# A nanobody against cyclic pyranopterin monophosphate synthase

The target is cyclic pyranopterin monophosphate synthase from Galdieria, an enzyme of molybdenum cofactor biosynthesis. Its modelled binding site spans several strands, a helix, nearby loops and a stretch close to the C-terminus.

Target sequence: MVDVSNKETTVRSATAEAKVFIGEEVYKKLLDSKHSDIIETAKGNLFAVAQIAGIQAAKRTSELIPLCHPLLLHHVDIQLSLDRGQHLIYIRSTVKTKAETGVEMEALTAVTASALTVYDMCKSWSKRICIQQIQLLRKSGGKSGLYEKDSFSASPPYKEDLS

Starting nanobody (VHH) sequence: QVQLVESGGGLVQAGGSLRLSCAASRRTDSIAQYAWFRQAPGKEREFVAKIDELLRRITYGDSVKGRFTISRDKGKNTVYLQMDSLKPEDTAVYYCAASRWASWQVSASQFDYWGQGTQVTVSS

All structures and binding effects here are computed estimates, awaiting experimental confirmation. Residues are numbered sequentially along each chain, not by an antibody scheme. Every mutation is in the binder, and each design is built on and compared with the baseline, the best design so far.

## CDR3 on the strands, CDR2 on the helix

Q: What follows from mutating arginine 100 to leucine and tryptophan 101 to valine in CDR3?

A: Computed binding goes down sharply, and the start remains the baseline. There, Arg100 rests against the target's Pro156 and Tyr158, while Trp101 covers target residues including Gln79, Leu80, Tyr90 and Arg92. The mutant cannot be placed reliably. Smaller side chains probably leave this broad surface uncovered, though either mutation could be responsible.

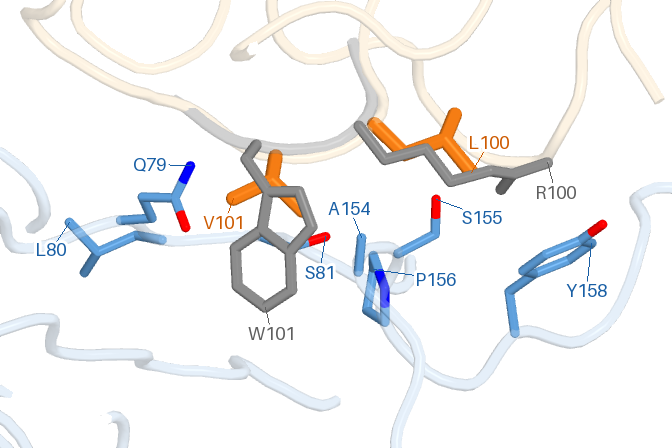
Arginine 100 to leucine and tryptophan 101 to valine, overlaid on the earlier pose, with old side chains gray, new ones orange and target residues such as Leu80 and Pro156 blue. These views use one predicted model apiece and draw its polar contacts as dashes; the text counts only contacts that most of the models share.

Q: How does CDR3 respond to alanine 102 to serine with glutamine 110 to tyrosine?

A: The pair is predicted to be beneficial and enters the baseline. Ser102 keeps alanine's backbone hydrogen bond with the target's Leu80 and adds a bond to its Gln51. Tyr110 trades a hydrogen bond to target Gln79 for packing against that residue and Asp77. Either the small polar group or the broad ring may help.

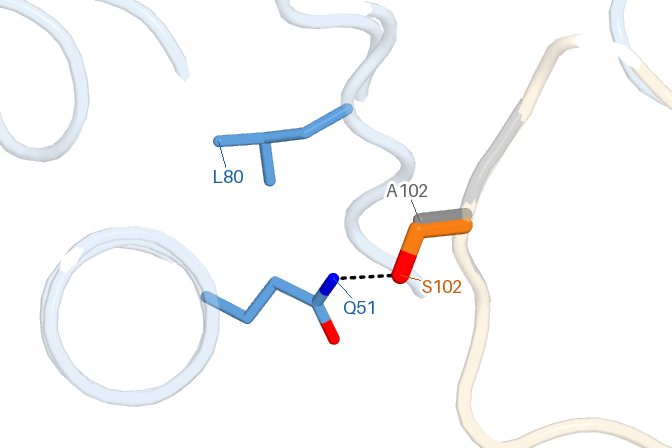
Alanine 102 to serine, beside target Gln51 and Leu80.

Q: What about leucine 54 to glutamine and leucine 55 to phenylalanine in CDR2?

A: This design is predicted to be strongly deleterious and is dropped. Leu54 nestles among the target's hydrophobic Ile38, Phe47 and Leu82, whereas glutamine keeps only Phe47 of these and meets Ile39. Phe55 retains leucine's contacts with target Phe47 and Ala48 and reaches Gln51 and Leu80. The binder shifts, suggesting that the added polarity or bulk fits poorly.

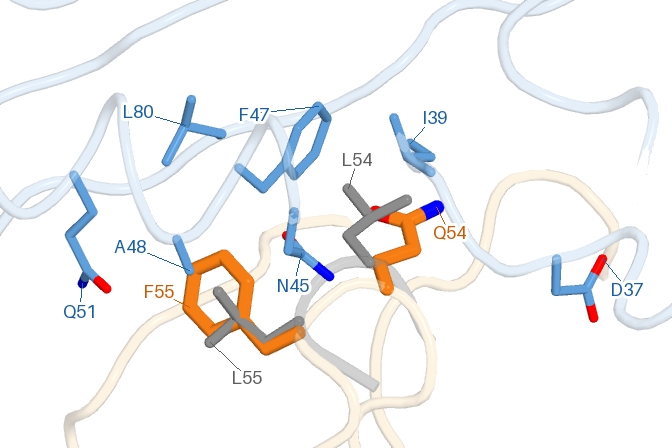
Leucine 54 to glutamine and leucine 55 to phenylalanine, with target Ile39, Phe47, Ala48 and Gln51.

Q: What is the effect of serine 30 to glutamate in CDR1, leucine 54 to aspartate in CDR2 and tryptophan 104 to phenylalanine in CDR3?

A: Computed binding goes far down, so the baseline stands. Beforehand, Ser30 only grazes the target, and Trp104 packs and hydrogen bonds with target Gln51. No dependable pose emerges afterward. Putting a charge into Leu54's hydrophobic patch is a plausible cause, but it is not tested alone.

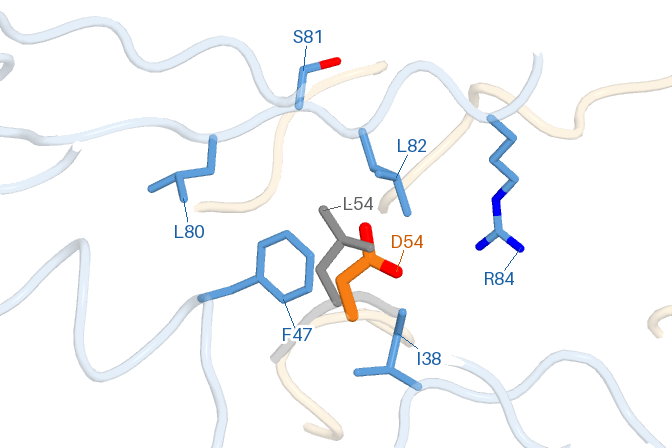
Leucine 54 to aspartate, overlaid on the earlier pose near target Ile38, Phe47 and Leu82.

## The flanks of the site

Q: What comes of serine 30 to asparagine in CDR1 and aspartate 112 to glutamate in CDR3?

A: Computed binding goes up, and both mutations are carried forward. The old residues scarcely reach the target. Now Asn30 hydrogen bonds to the backbone of target Arg84, and Glu112 lies against target Pro156. Slightly longer polar side chains appear to close small gaps.

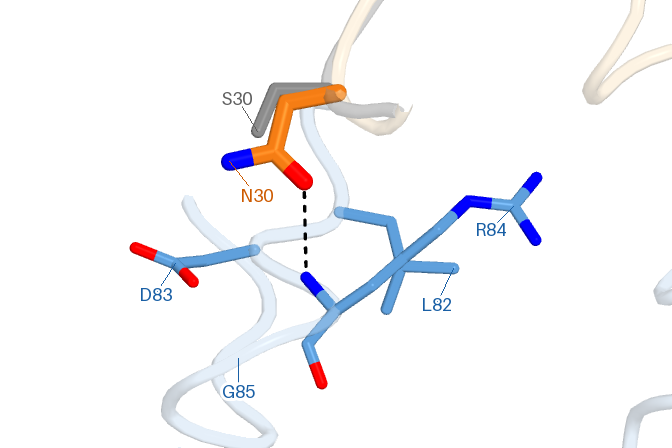
Serine 30 to asparagine, beside target Leu82, Asp83, Arg84 and Gly85.

Q: How does arginine 56 to glycine in CDR2 fare alongside tryptophan 104 to leucine and tyrosine 110 to glutamine in CDR3?

A: The combination is predicted to be neutral and is not adopted. Glycine gives up arginine's salt bridge with target Asp37 and its packing against Ile38. Leu104 still contacts target Gln51, while Gln110 loses most of tyrosine's packing. The binder's Glu53 no longer sits close to target Asp37, and relief of that repulsion may offset the losses.

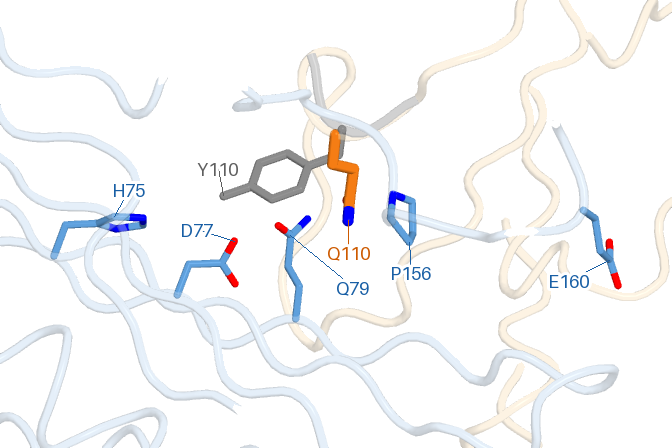
Tyrosine 110 to glutamine, near target Asp77 and Gln79.

Q: What do tryptophan 104 to phenylalanine and glutamine 105 to asparagine do in CDR3?

A: Computed binding holds about steady, and the baseline is unchanged. Phe104 loses tryptophan's hydrogen bond to target Gln51 but packs against it and Ala48. Residue 105 only brushes the target in either form. Position 104 therefore seems to accept several hydrophobic side chains.

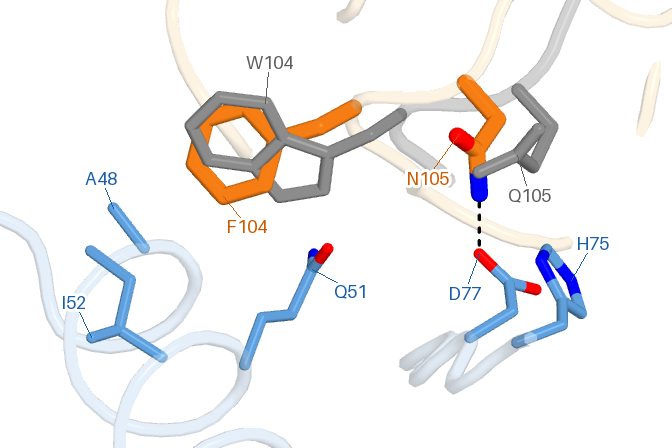
Tryptophan 104 to phenylalanine and glutamine 105 to asparagine, with target Ala48, Gln51 and Asp77.

Q: What happens with arginine 56 to glycine in CDR2 and glutamine 105 to glycine in CDR3?

A: The pair is predicted to be deleterious and is set aside. Arg56's contacts with target Asp37 and Ile38 vanish, as does Gln105's faint contact. The binder's Ser102 and Ser103 also lose hydrogen bonds to target Gln51 and Asp77, respectively. Since Gly56 also occurs in a neutral design, Gly105 may be loosening CDR3, although the different accompanying mutations leave this uncertain.

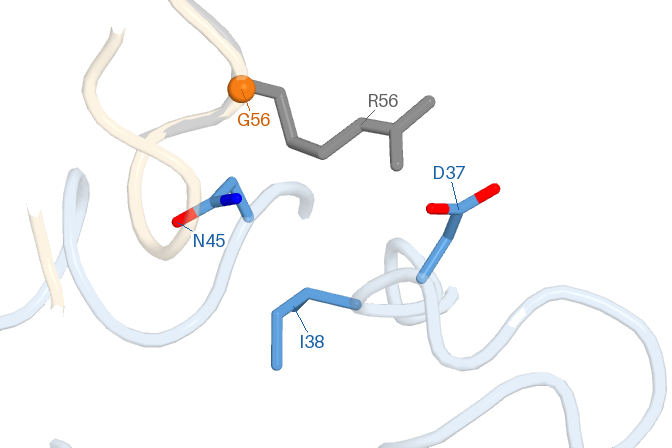
Arginine 56 to glycine, near target Asp37, Ile38 and Asn45.

## The strands, the C-terminal stretch and the hydrophobic patch

Q: What results from tryptophan 101 to valine with serine 102 to threonine in CDR3?

A: Computed binding goes down steeply, and neither mutation is kept. Trp101 spans the target's Gln79, Leu80, Ser81, Tyr90 and Arg92, while valine reaches only Gln79 and Pro156. Thr102 preserves the backbone bond with target Leu80 and packs against it, but loses the bond to Gln51. The missing indole ring is the likelier cause, though threonine may contribute.

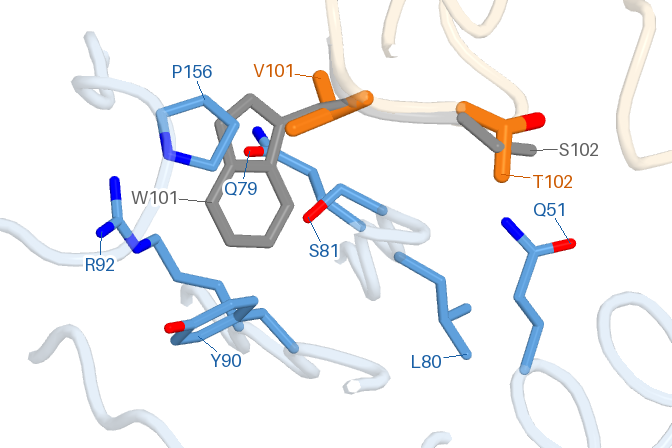
Tryptophan 101 to valine and serine 102 to threonine, with target Gln79, Leu80, Tyr90 and Arg92.

Q: How do glutamate 53 to leucine and arginine 56 to serine in CDR2 combine with serine 109 to leucine in CDR3?

A: They are predicted to be neutral, leaving the baseline in place. Leu53 removes a like charge near target Asp37. Ser56 loses the salt bridge to that residue, but the binder's Arg72 forms one. Leu109 extends serine's contact with target Lys159 to Pro157, Tyr158 and Glu160, while the binder's Tyr110 loses its packing. Gains and losses seem to cancel.

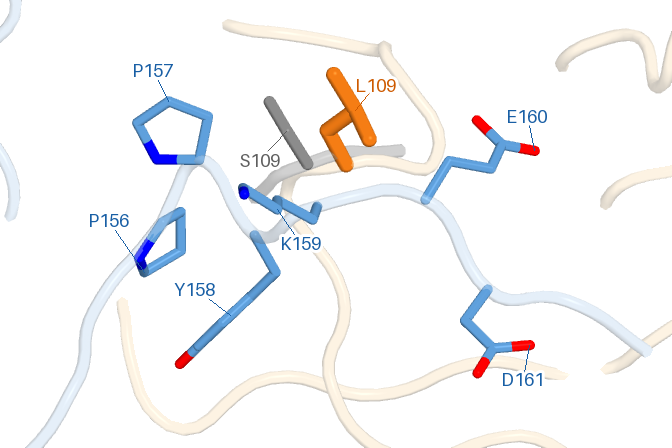
Serine 109 to leucine, along target Pro156 to Asp161.

Q: How does CDR2 take leucine 54 to tyrosine and leucine 55 to valine?

A: Computed binding goes down, so both leucines stay. Tyr54 meets the same target residues as leucine, including Ile38, Phe47 and Leu82, and Val55 still touches target Phe47 and Ala48. The binder's Asn30 loses its bond to target Arg84, but the contacts otherwise do little to explain the decline.

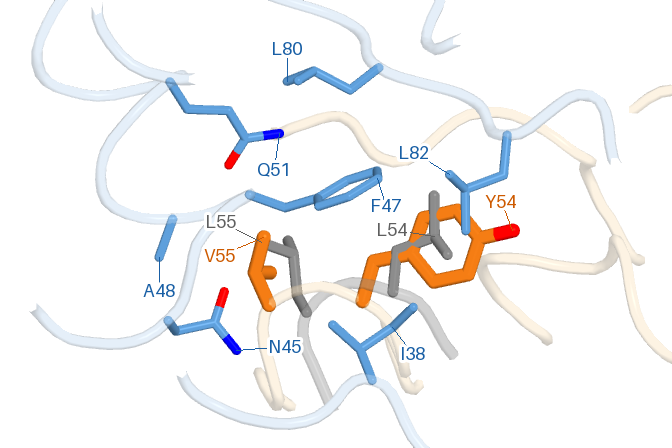
Leucine 54 to tyrosine and leucine 55 to valine, with target Ile38, Phe47, Ala48 and Leu82.

Q: What follows from leucine 54 to aspartate in CDR2 and serine 102 to aspartate in CDR3?

A: The design is predicted to be highly deleterious and is discarded. In the baseline, Leu54 occupies the hydrophobic patch and Ser102 pairs with the backbone of target Leu80. The mutant's placement is too uncertain to give contacts. Burying a carboxylate is generally costly, and that could apply at either position.

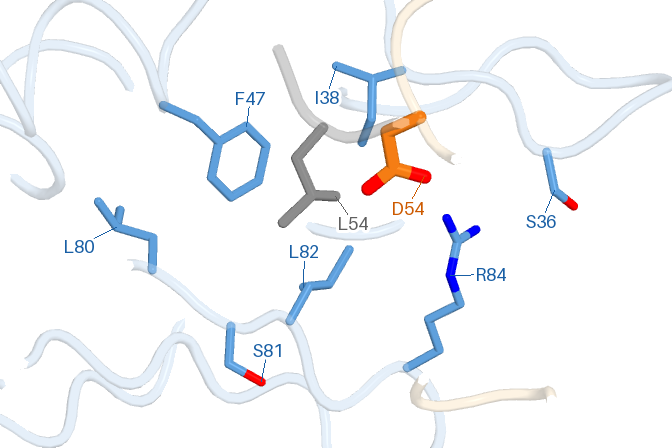
Leucine 54 to aspartate, superimposed on the earlier pose beside target Ile38, Phe47 and Leu82.

Q: What about tryptophan 101 to leucine and serine 103 to tyrosine in CDR3?

A: Computed binding goes down markedly, and the baseline holds. The mutations replace Trp101's wide contact with the strands and Ser103's hydrogen bond to target Asp77, and no trustworthy pose results. Hydrophobicity alone may be insufficient at 101, or tyrosine may be too large at 103.

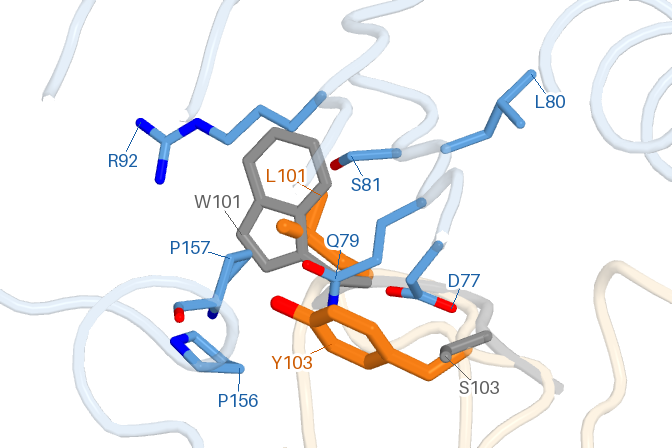
Tryptophan 101 to leucine and serine 103 to tyrosine, overlaid on the earlier pose near target Asp77, Gln79 and Arg92.

## CDR1 and CDR2 beside the target's loops

Q: What is the effect of aspartate 29 to glutamate in CDR1, aspartate 52 to asparagine in CDR2 and alanine 108 to glutamate in CDR3?

A: The set is predicted to be beneficial and becomes part of the baseline. Residue 29 keeps its backbone bond to target Arg84, though glutamate approaches the like charge of target Glu160. Residues 52 and 108 make no lasting contact before or after. These contacts do not explain the gain, which may be indirect: the binder's Asn30 and Arg100 now pack against target Tyr158, and Arg100 also meets target Pro156.

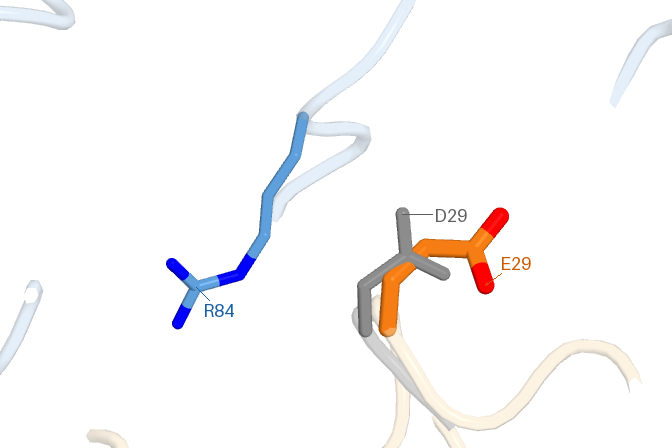
Aspartate 29 to glutamate, beside target Arg84.

Q: What comes of asparagine 30 to leucine in CDR1 and arginine 56 to phenylalanine in CDR2?

A: Computed binding goes down heavily, and the mutations are left behind. Asn30 and Arg56 hydrogen bond to the target backbone at Arg84 and Ile38, respectively. Their nonpolar replacements cannot do so and hardly touch the target. The binder's Arg100 also loses contact with target Tyr158 and Asp161, so the cost may be spread across the interface.

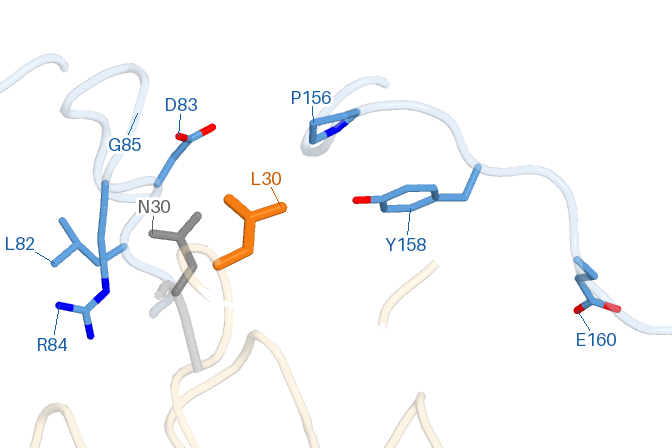
Asparagine 30 to leucine, near target Leu82, Arg84 and Tyr158.

Q: How do leucine 54 to phenylalanine and leucine 55 to valine fare in CDR2?

A: They are predicted to be deleterious and are not retained. Phe54 stays against target Phe47 but exchanges Ile38 and Leu82 for Asp37 and Ile39, while Val55 keeps leucine's partners. The patch seems sensitive to shape as well as hydrophobicity, although valine accompanies both aromatic replacements at 54 and could itself be the cause.

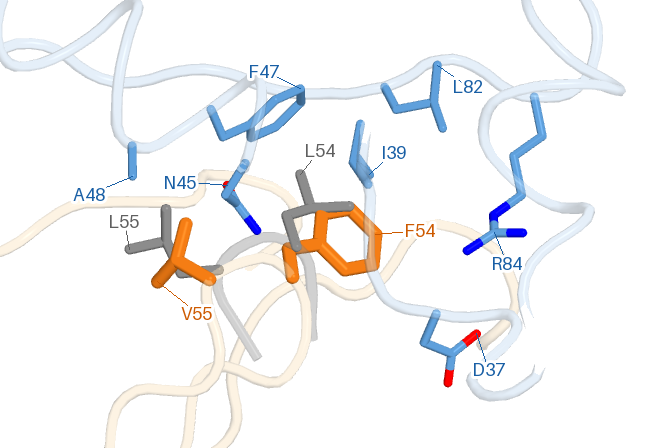
Leucine 54 to phenylalanine and leucine 55 to valine, with target Asp37, Ile39, Phe47 and Ala48.

## The whole interface

The best design carries Glu29, Asn30, Asn52, Ser102, Glu108, Tyr110 and Glu112, and its computed binding is far better than that of the start.

Final sequence: QVQLVESGGGLVQAGGSLRLSCAASRRTENIAQYAWFRQAPGKEREFVAKINELLRRITYGDSVKGRFTISRDKGKNTVYLQMDSLKPEDTAVYYCAASRWSSWQVSESYFEYWGQGTQVTVSS

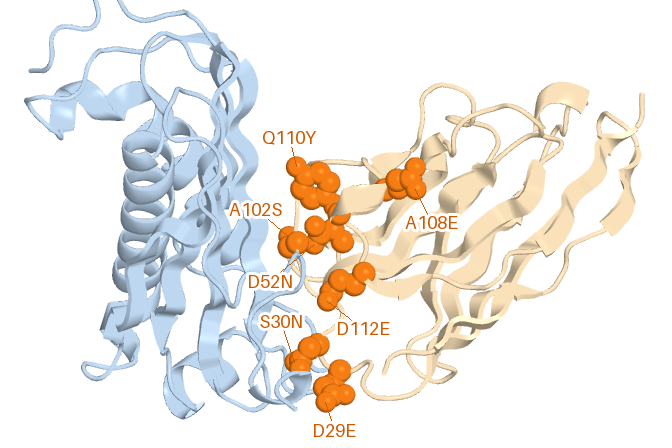
The final complex, with the target pale blue, the binder pale orange and side chains that differ from the start as orange spheres.

The predictions favor a binder anchored by Trp101 across the target's strands, and by Leu54 and Leu55 on the hydrophobic patch around target Phe47. They favor small polar side chains at binder positions 102 and 103, where the loop hydrogen bonds to target Leu80 and Asp77. Around this core, the binder's Asn30 reaches the backbone of target Arg84, and its Arg100 packs against the C-terminal stretch, forming salt bridges with target Glu160 and Asp161. Binder positions 56, 104 and 110 appear more tolerant.

Because the mutations come in groups, each preference is an inference. Taken together, the predictions argue against shrinking binder residue 101, placing polar or charged groups at 54, reshaping the leucine pair, making both 30 and 56 hydrophobic, or putting glycine at both 56 and 105.